# A minibinder for arsenate reductase

The target is arsenate reductase from Sphingobacteriia.

Target sequence: MKIYGIPNCNTVKKTLDWFRLHEIDFNFHDFKKLGVDQLKLEEWSEHLGWEALLNKRGTTWKMLSPEIQNSITSKDSAFKLMQEKVSVIKRPVIETGSGSVLLGFNEEQLGDLLIKLKRNIK

Starting binder sequence: QEEDDEEDEGDPSEDGRYRRLRRRLRRLYRRILRRLPRRTYRRFIEFVEGDEDPDIEALEMMIQVAEQLLAQ

Here is the predicted structure of the unmutated complex.
Amino acid sequence: MKIYGIPNCNTVKKTLDWFRLHEIDFNFHDFKKLGVDQLKLEEWSEHLGWEALLNKRGTTWKMLSPEIQNSITSKDSAFKLMQEKVSVIKRPVIETGSGSVLLGFNEEQLGDLLIKLKRNIK
Amino acid sequence: QEEDDEEDEGDPSEDGRYRRLRRRLRRLYRRILRRLPRRTYRRFIEFVEGDEDPDIEALEMMIQVAEQLLAQ
């Protein structure tokens, strides 16, 4: 299980605490320290769509000029922005190891994940 | 308010910095609401309340905007 995000964000902290509480092993990828590979962005985009990865409610996006915002019209332009300004990526991103990708903290999705993990372990 | 400020100023970690920035932003937010007409601060409110998961850079940007609004 691998979790990607920015560690000081409250939603990321809440997610990591949830995994610790349920004793689920994970590796954490810090976007600020490590950036993000284009291959990972392509992989997540195949599951979710590149538009879903873009945090348009966030301050980093809102502070971009209208010209830059309007230039983000494809996965290629979006990925370039995400690699230059990782704060525009919605977080956390959760790779479950079973081939699914979850985005954000959603108790229903995480509850379903826990049921699947318990079934597979037992 | 003031007791929280002193406690967080002693914490050099990124969590401590995050809490100090959030507290400073809250004080600036209140000052803006008291001093400025609604049309002037509407965009600032959109930045602050629209970002549900700000990182440190987002908090610093919000603070910079707040300080500029108050300096006008």

Every structure and binding outcome here comes from computation rather than experiment.

## Helix 3 and the end of helix 2

Trial 1 takes the starting binder as the reference and changes V to I at position 65, a helix 3 site with no stable target contact. The variant is predicted to bind about as well, and the reference stays. I65 finds no lasting partner either, which probably explains why the extra methylene matters so little.

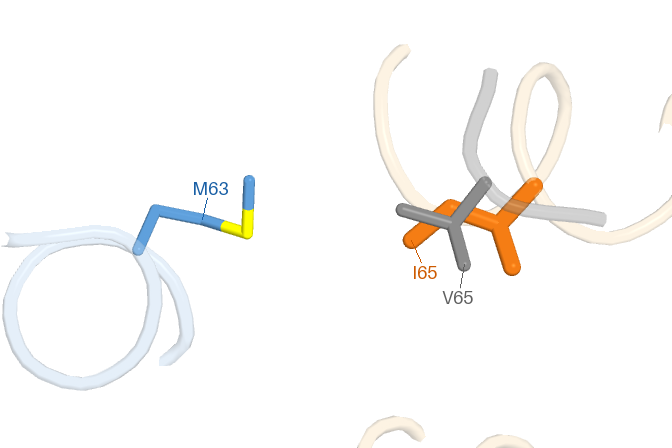
V to I at position 65 near target M63, with the old side chain in gray, the new one in orange and the target residue in blue. Throughout, dashed lines are the polar contacts of just the one model drawn; the text counts only contacts that most of the models share.

Trial 2 changes G to E at position 50, at the end of helix 2, where the glycine only grazes target R57 and K62. With this substitution, the binder is expected to bind more strongly, and it becomes the reference. E50 lies against both basic residues and forms a salt bridge with K62. Binder F47 also gains a backbone hydrogen bond to target K62, and binder E57 a hydrogen bond to target S87. A long acidic side chain seems to suit this site, offering both packing surface and complementary charge.

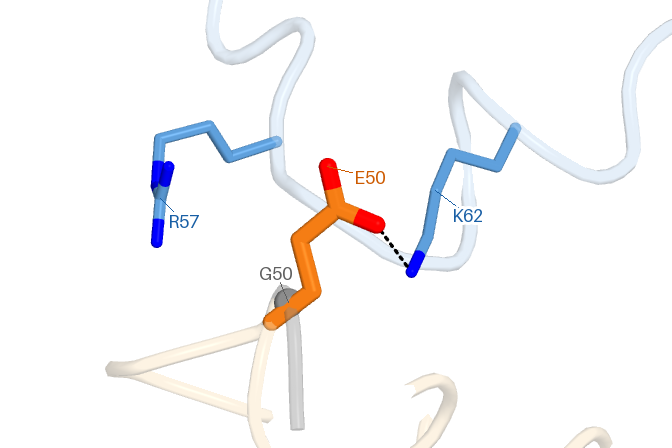
G to E at position 50, beside target R57 and K62.

## The acidic loop and its flanks

Trial 3 changes D to E at position 51, a loop residue that rests on target G58 and hydrogen-bonds to the backbone and side chain of target T59. The computed result is far weaker binding. E51 keeps those contacts, but binder E50 no longer packs against target R57, and the hydrogen bonds gained in trial 2 disappear. The loop probably has to shift to seat the longer side chain, disturbing its neighbors even though the charge is conserved.

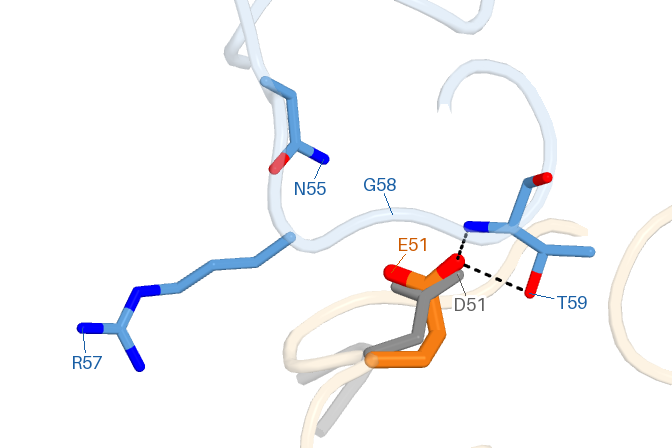
D to E at position 51, with target N55, R57, G58 and T59.

Trial 4 changes E to S at position 14, E to D at position 50 and D to L at position 55. Binder E14 brushes target N8, and E50 pairs with target K62. Binder D55 touches target I6, forms a salt bridge with target K32 and hydrogen-bonds to target S87. Predicted affinity falls sharply. The variant has no reliably modelled binding position. Shortening one acid and removing another may break their salt bridges, though the effects cannot be separated.

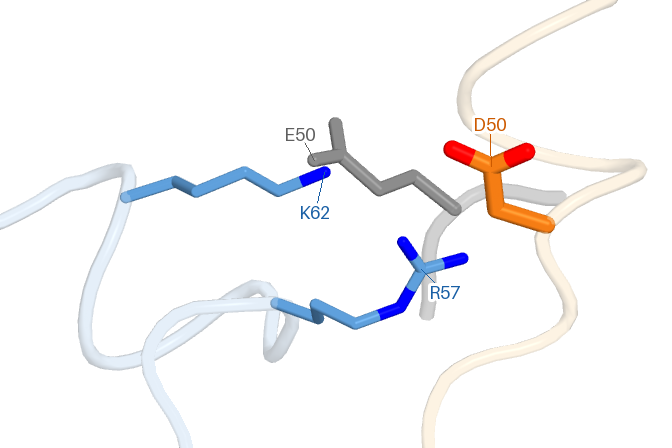
E to D at position 50 near target R57 and K62, with the variant overlaid on the reference pose.

Trial 5 changes D to Q at position 51, D to A at position 53 and P to Y at position 54. Binder D51 holds target T59, while P54 skims target C9 and R91. Binder D53 packs against target C9 and T11, hydrogen-bonds to target N10, T11 and R91, and forms a salt bridge with that arginine. This variant is dropped, with far poorer predicted binding. No dependable complex emerges. Alanine cannot replace the polar contacts of a carboxylate, a plausible cause, but either accompanying substitution may contribute.

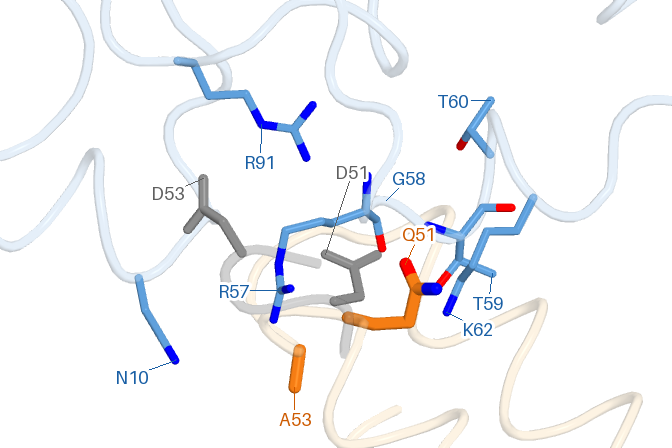
D to Q at position 51 and D to A at position 53, overlaid on the reference pose near target N10, G58, T59 and R91.

Trial 6 changes Y to R at position 18 and E to D at position 52. Binder Y18, in helix 1, lies against target N8, and the loop's E52 forms a salt bridge with target R57. So edited, the binder is expected to bind much less strongly. R18 hardly reaches N8, and D52 has no stable partner. Binder D53 gains packing against target N10 but loses its salt bridge to target R91. The shorter acid may fall short of R57, while the new arginine may be a poor replacement for a flat ring.

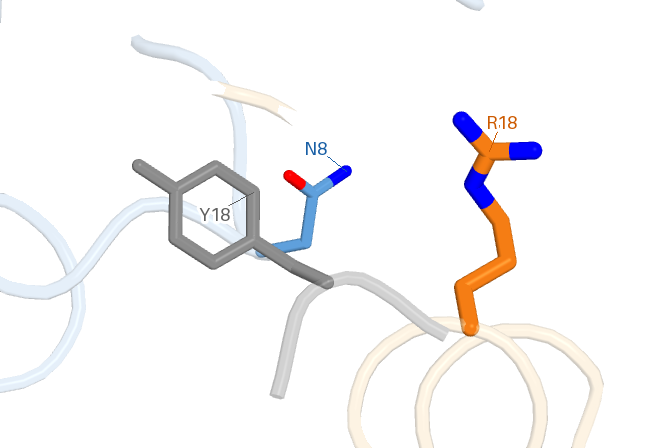
Y to R at position 18 beside target N8, with the reference overlaid on the variant's pose.

Trial 7 changes E to Q at position 50, D to Y at position 51 and D to Q at position 55. The original acids engage target K62, T59 and K32, respectively. Computation gives far weaker binding, and the binder's placement is uncertain. Amides can hydrogen-bond but cannot form salt bridges, so lost charge against this basic surface is a likely factor, along with the bulk of tyrosine.

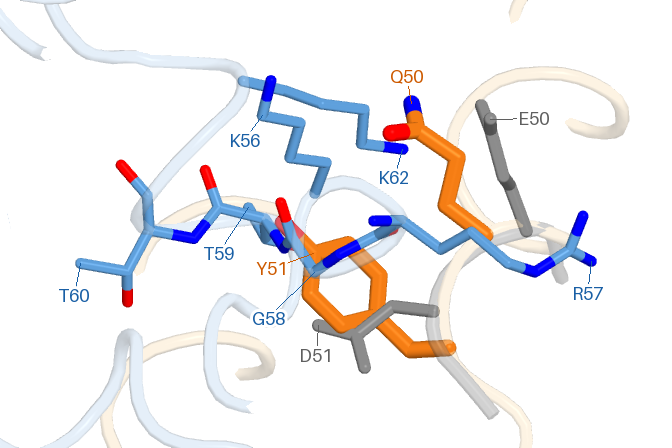
E to Q at position 50 and D to Y at position 51, overlaid on the reference pose near target R57, G58, T59 and K62.

Trial 8 changes Y to V at position 18 and D to L at position 51, replacing a ring that contacts target N8 and an acid that contacts target G58 and T59. Modelled affinity drops steeply, and no trustworthy arrangement of the pair is found. Leucine branches like aspartate, but its side chain accepts no hydrogen bonds, so the hold on T59 is presumably lost. Removing the ring may add to the cost.

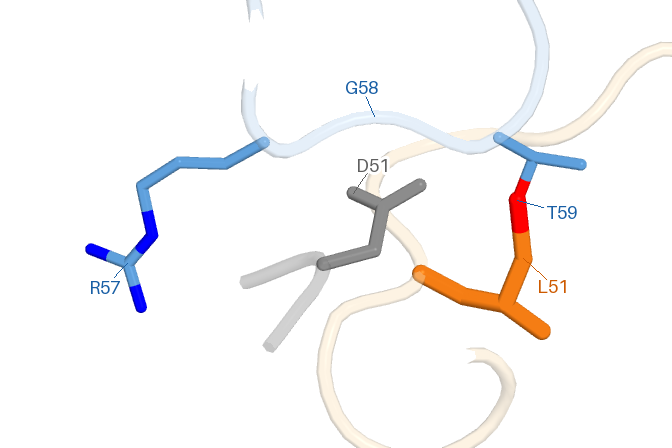
D to L at position 51, with target R57, G58 and T59.

## The helices around the loop

Trial 9 changes F to V at position 47 and P to W at position 54. Binder F47, in helix 2, covers target T59, K62 and M63, whereas P54 lightly touches target C9 and R91. The variant is set aside, as it is predicted to bind far worse. Its contacts cannot be assigned with confidence. Valine may be too small to span the patch, and tryptophan may crowd or loosen a loop that proline restrains.

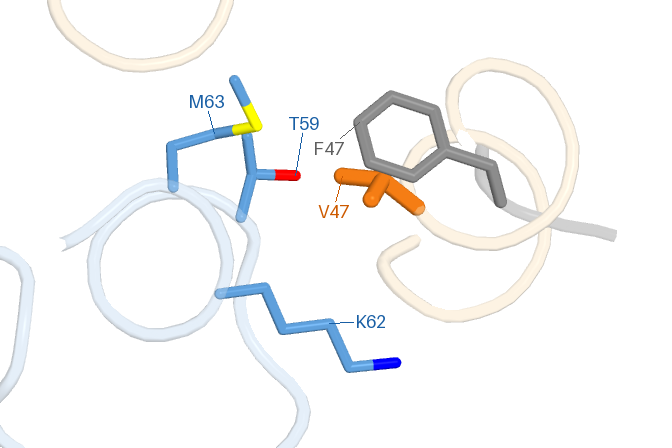
F to V at position 47, facing target T59, K62 and M63.

Trial 10 changes E to R at position 14 in helix 1 and I to W at position 56 in helix 3. Both original residues make only glancing contact with target N8. With these substitutions, the binder is expected to bind less strongly. R14 has no steady partner, and W56 still only brushes N8. Binder D55 loses its packing against target I6, and binder E57 its hydrogen bond to target S87. The added bulk or the reversed charge may displace these acids.

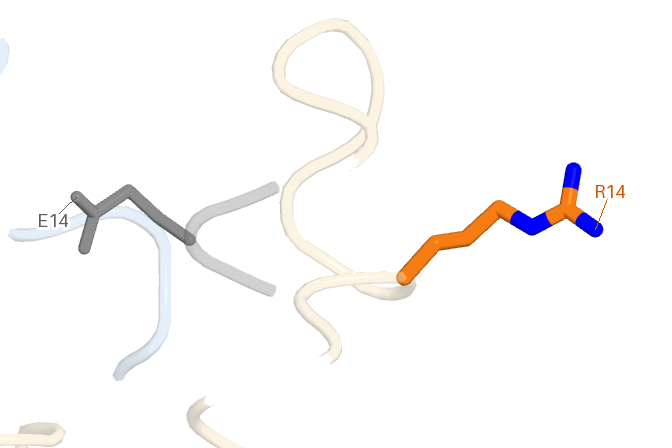
E to R at position 14, with the reference overlaid on the variant's pose and no target residue near enough to draw.

Trial 11 changes only F to G at position 47, the ring that lies across target T59, K62 and M63. Computed binding is far weaker, with no convincing bound geometry. This single substitution shows that the phenylalanine matters in its own right. Glycine probably both leaves the patch uncovered and makes helix 2 less stable.

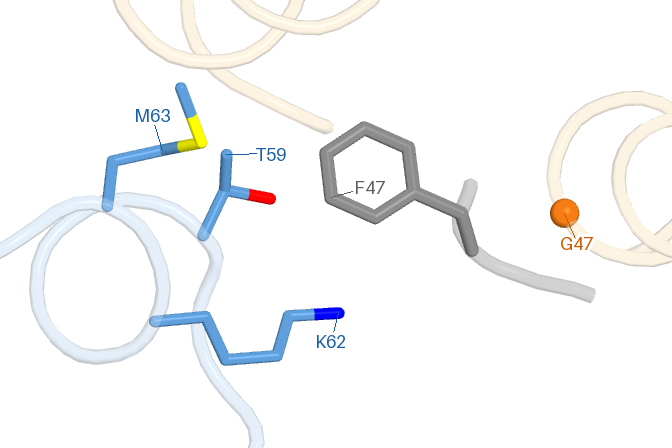
F to G at position 47, overlaid on the reference pose beside target T59, K62 and M63.

Trial 12 changes E to N at position 50 and A to D at position 58. Binder E50 contacts target R57 and K62, and A58, in helix 3, sits against target T59. Predicted affinity goes down by a wide margin. D58 keeps that contact and adds hydrogen bonds to target T60, but N50 scarcely meets the basic pair, and the hydrogen bonds gained in trial 2 vanish. The lost salt bridge, or the cost of stripping water from D58, may outweigh the new bonds.

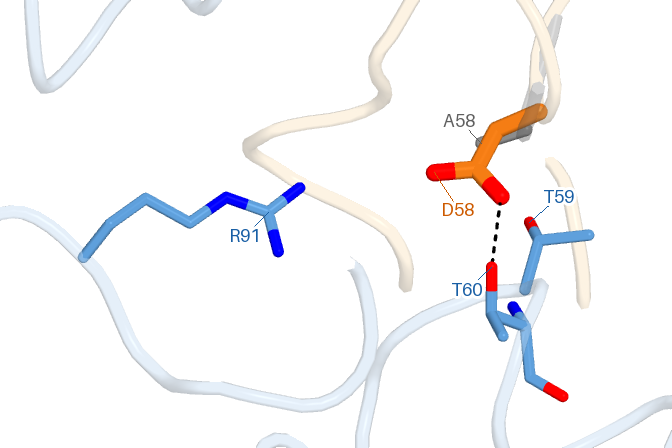
A to D at position 58, with target T59, T60 and R91.

Trial 13 changes Y to F at position 18, which touches target N8, and A to F at position 58, which touches target T59. This variant is not kept, since its predicted binding is far worse. It cannot be placed reliably on the target. Crowding by a ring in the space of a methyl group is a reasonable guess, although the missing hydroxyl at position 18 could also matter.

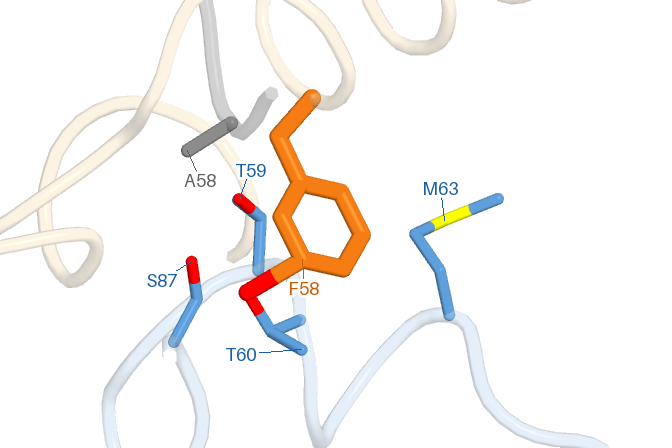
A to F at position 58, among target T59, T60, M63 and S87.

## The face of helix 3 and its surroundings

Trial 14 changes D to E at position 15, Y to T at position 29 and M to L at position 61. In helix 1, D15 grazes target N8 and K13, and Y29 has no stable target contact. In helix 3, M61 rests on target T59 and M63. Edited this way, the binder is expected to bind more strongly, and all three substitutions enter the reference. E15 forms a salt bridge with K13, T29 stays unengaged, and L61 keeps the methionine's partners. The acid's longer reach or leucine's lower flexibility could explain the gain, but neither is tested alone.

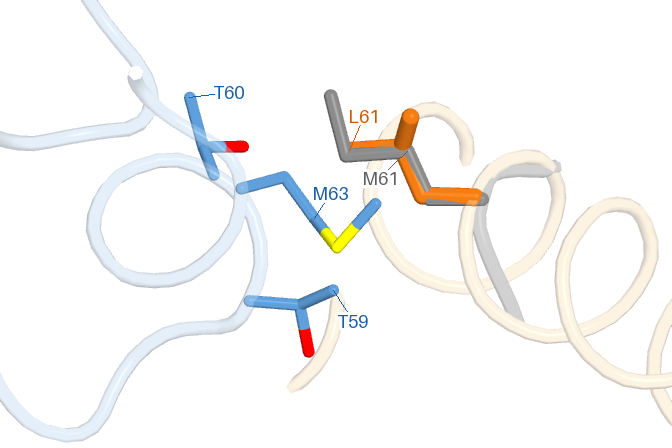
M to L at position 61, with target T59, T60 and M63.

Trial 15 changes I to E at position 56 and M to Q at position 62. In the current reference, I56 touches target N8 and hydrogen-bonds to it through the binder backbone, while M62 leans on target T59. Computed binding is tighter, and this variant becomes the reference. E56 and Q62 each retain the packing and form a side-chain hydrogen bond to the same partner. Polar groups probably match the target's amide and hydroxyl better than nonpolar ones do, though each substitution's share is unknown.

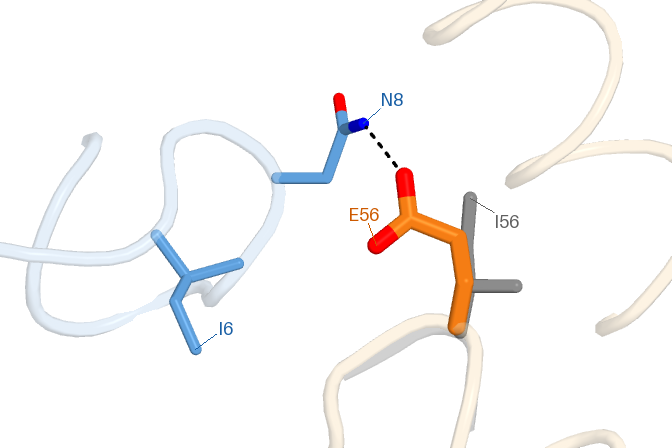
I to E at position 56, beside target I6 and N8.

Trial 16 changes E to D at position 9, a loop site without a steady target partner, and L to E at position 61, which contacts target T59 and M63. Predicted affinity declines. D9 remains unengaged, and E61 keeps only M63. Binder A58 gains contact with T59, but binder D53 loses its salt bridge to target R91. A carboxylate is probably a poor match for the nonpolar surface that leucine covers.

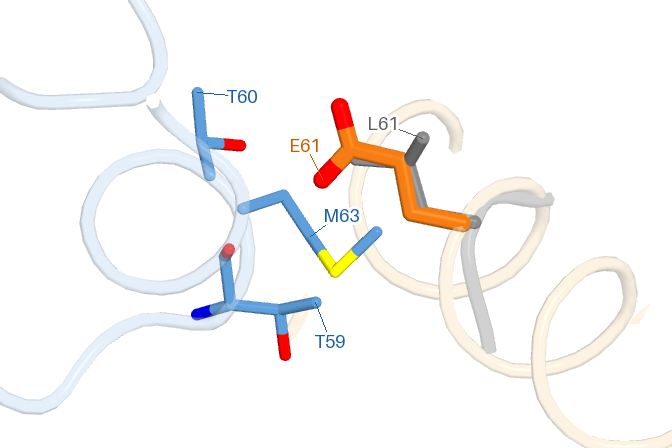
L to E at position 61, with target T59, T60 and M63.

Trial 17 changes Y to M at position 18, next to target N8, and L to P at position 61, next to target T59 and M63. The variant is discarded, with much weaker binding predicted. Both new residues keep those partners. Binder E14 and R22 gain hydrogen bonds to N8, and E14 escapes the like charge of target D30, while binder V65 loses a contact it now has with target M63. These contacts do not explain so large a loss, but proline may strain helix 3.

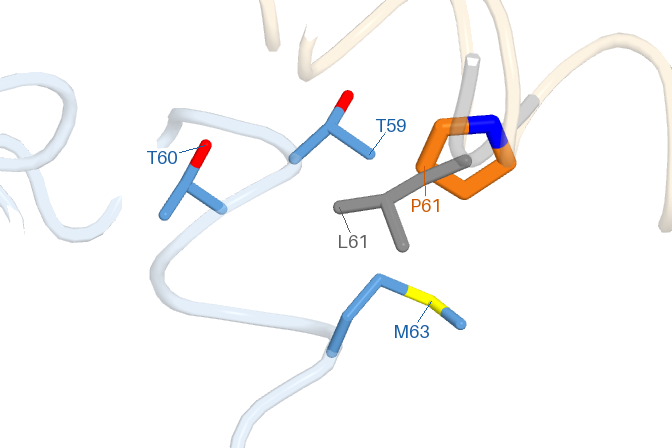
L to P at position 61, with target T59, T60 and M63.

Trial 18 changes only Q to Y at position 62, where glutamine packs against target T59 and hydrogen-bonds to it. With tyrosine here, the binder is expected to bind far less strongly, and no credible complex results. Since both methionine and glutamine fit, the site appears to accept a slim, flexible chain more readily than a rigid ring.

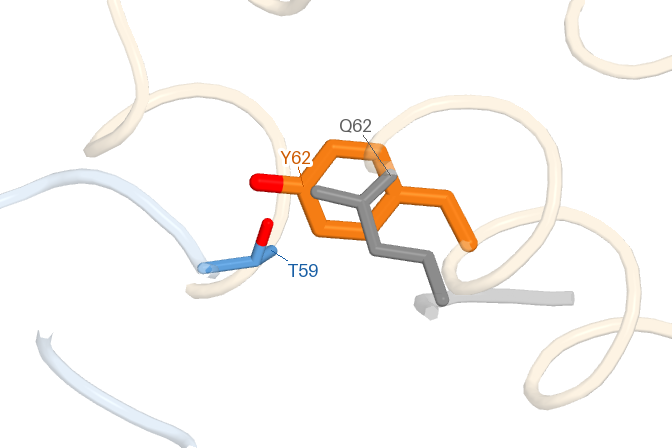
Q to Y at position 62, beside target T59.

Trial 19 changes D to Y at position 11, D to Y at position 53 and Q to Y at position 62. Binder D11, in a loop, has no regular target contact; D53 engages target C9, N10, T11 and R91; and Q62 holds target T59. Computation gives far weaker binding and leaves the binder's position unresolved. Tyrosine at position 62 causes a large loss alone, so any further cost of removing the D53 carboxylate is an inference from its contacts.

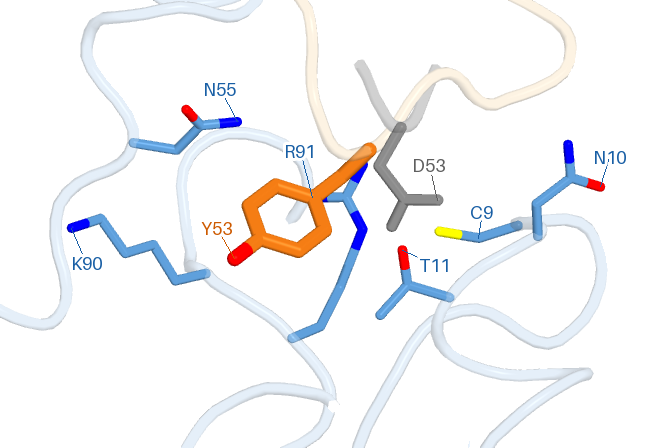
D to Y at position 53, near target C9, N10, T11 and R91.

## The whole interface

The best design is the variant from trial 15, predicted to bind far better than the start. It carries G to E at position 50, D to E at position 15, Y to T at position 29, M to L at position 61, I to E at position 56 and M to Q at position 62.

Final binder sequence: QEEDDEEDEGDPSEEGRYRRLRRRLRRLTRRILRRLPRRTYRRFIEFVEEDEDPDEEALELQIQVAEQLLAQ

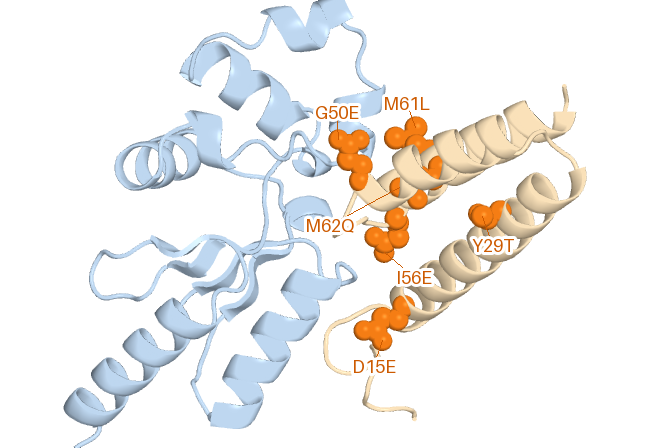
The final complex, with the target in pale blue, the binder in pale orange and the side chains that differ from the start as orange spheres.

The predictions favor an acidic stretch of binder facing the target's basic residues. Binder E50 pairs with target K62, E52 with target R57, D53 with target R91, and D55 and E57 with target K32. Length counts as well as charge: glutamate improves on glycine at position 50, whereas position 51 strongly prefers aspartate to glutamate against target G58 and T59.

Around that stretch, the models favor nonpolar cover for target T59 and M63, supplied by binder F47 and L61, with V65 at the edge. Binder Y18 lies against target N8, and the flexible polar residues E56 and Q62 hydrogen-bond to target N8 and T59, respectively. The salt bridge made by binder E15 does not persist in the final model, so its value is less certain.

The clearest things to avoid, each predicted from a single substitution, are removing the side chain at position 47, lengthening the acid at position 51 and placing tyrosine at position 62. Combined substitutions argue more tentatively against neutralizing or shortening the acids from position 50 to 55, replacing Y18, enlarging A58, and putting an acid or a proline at position 61.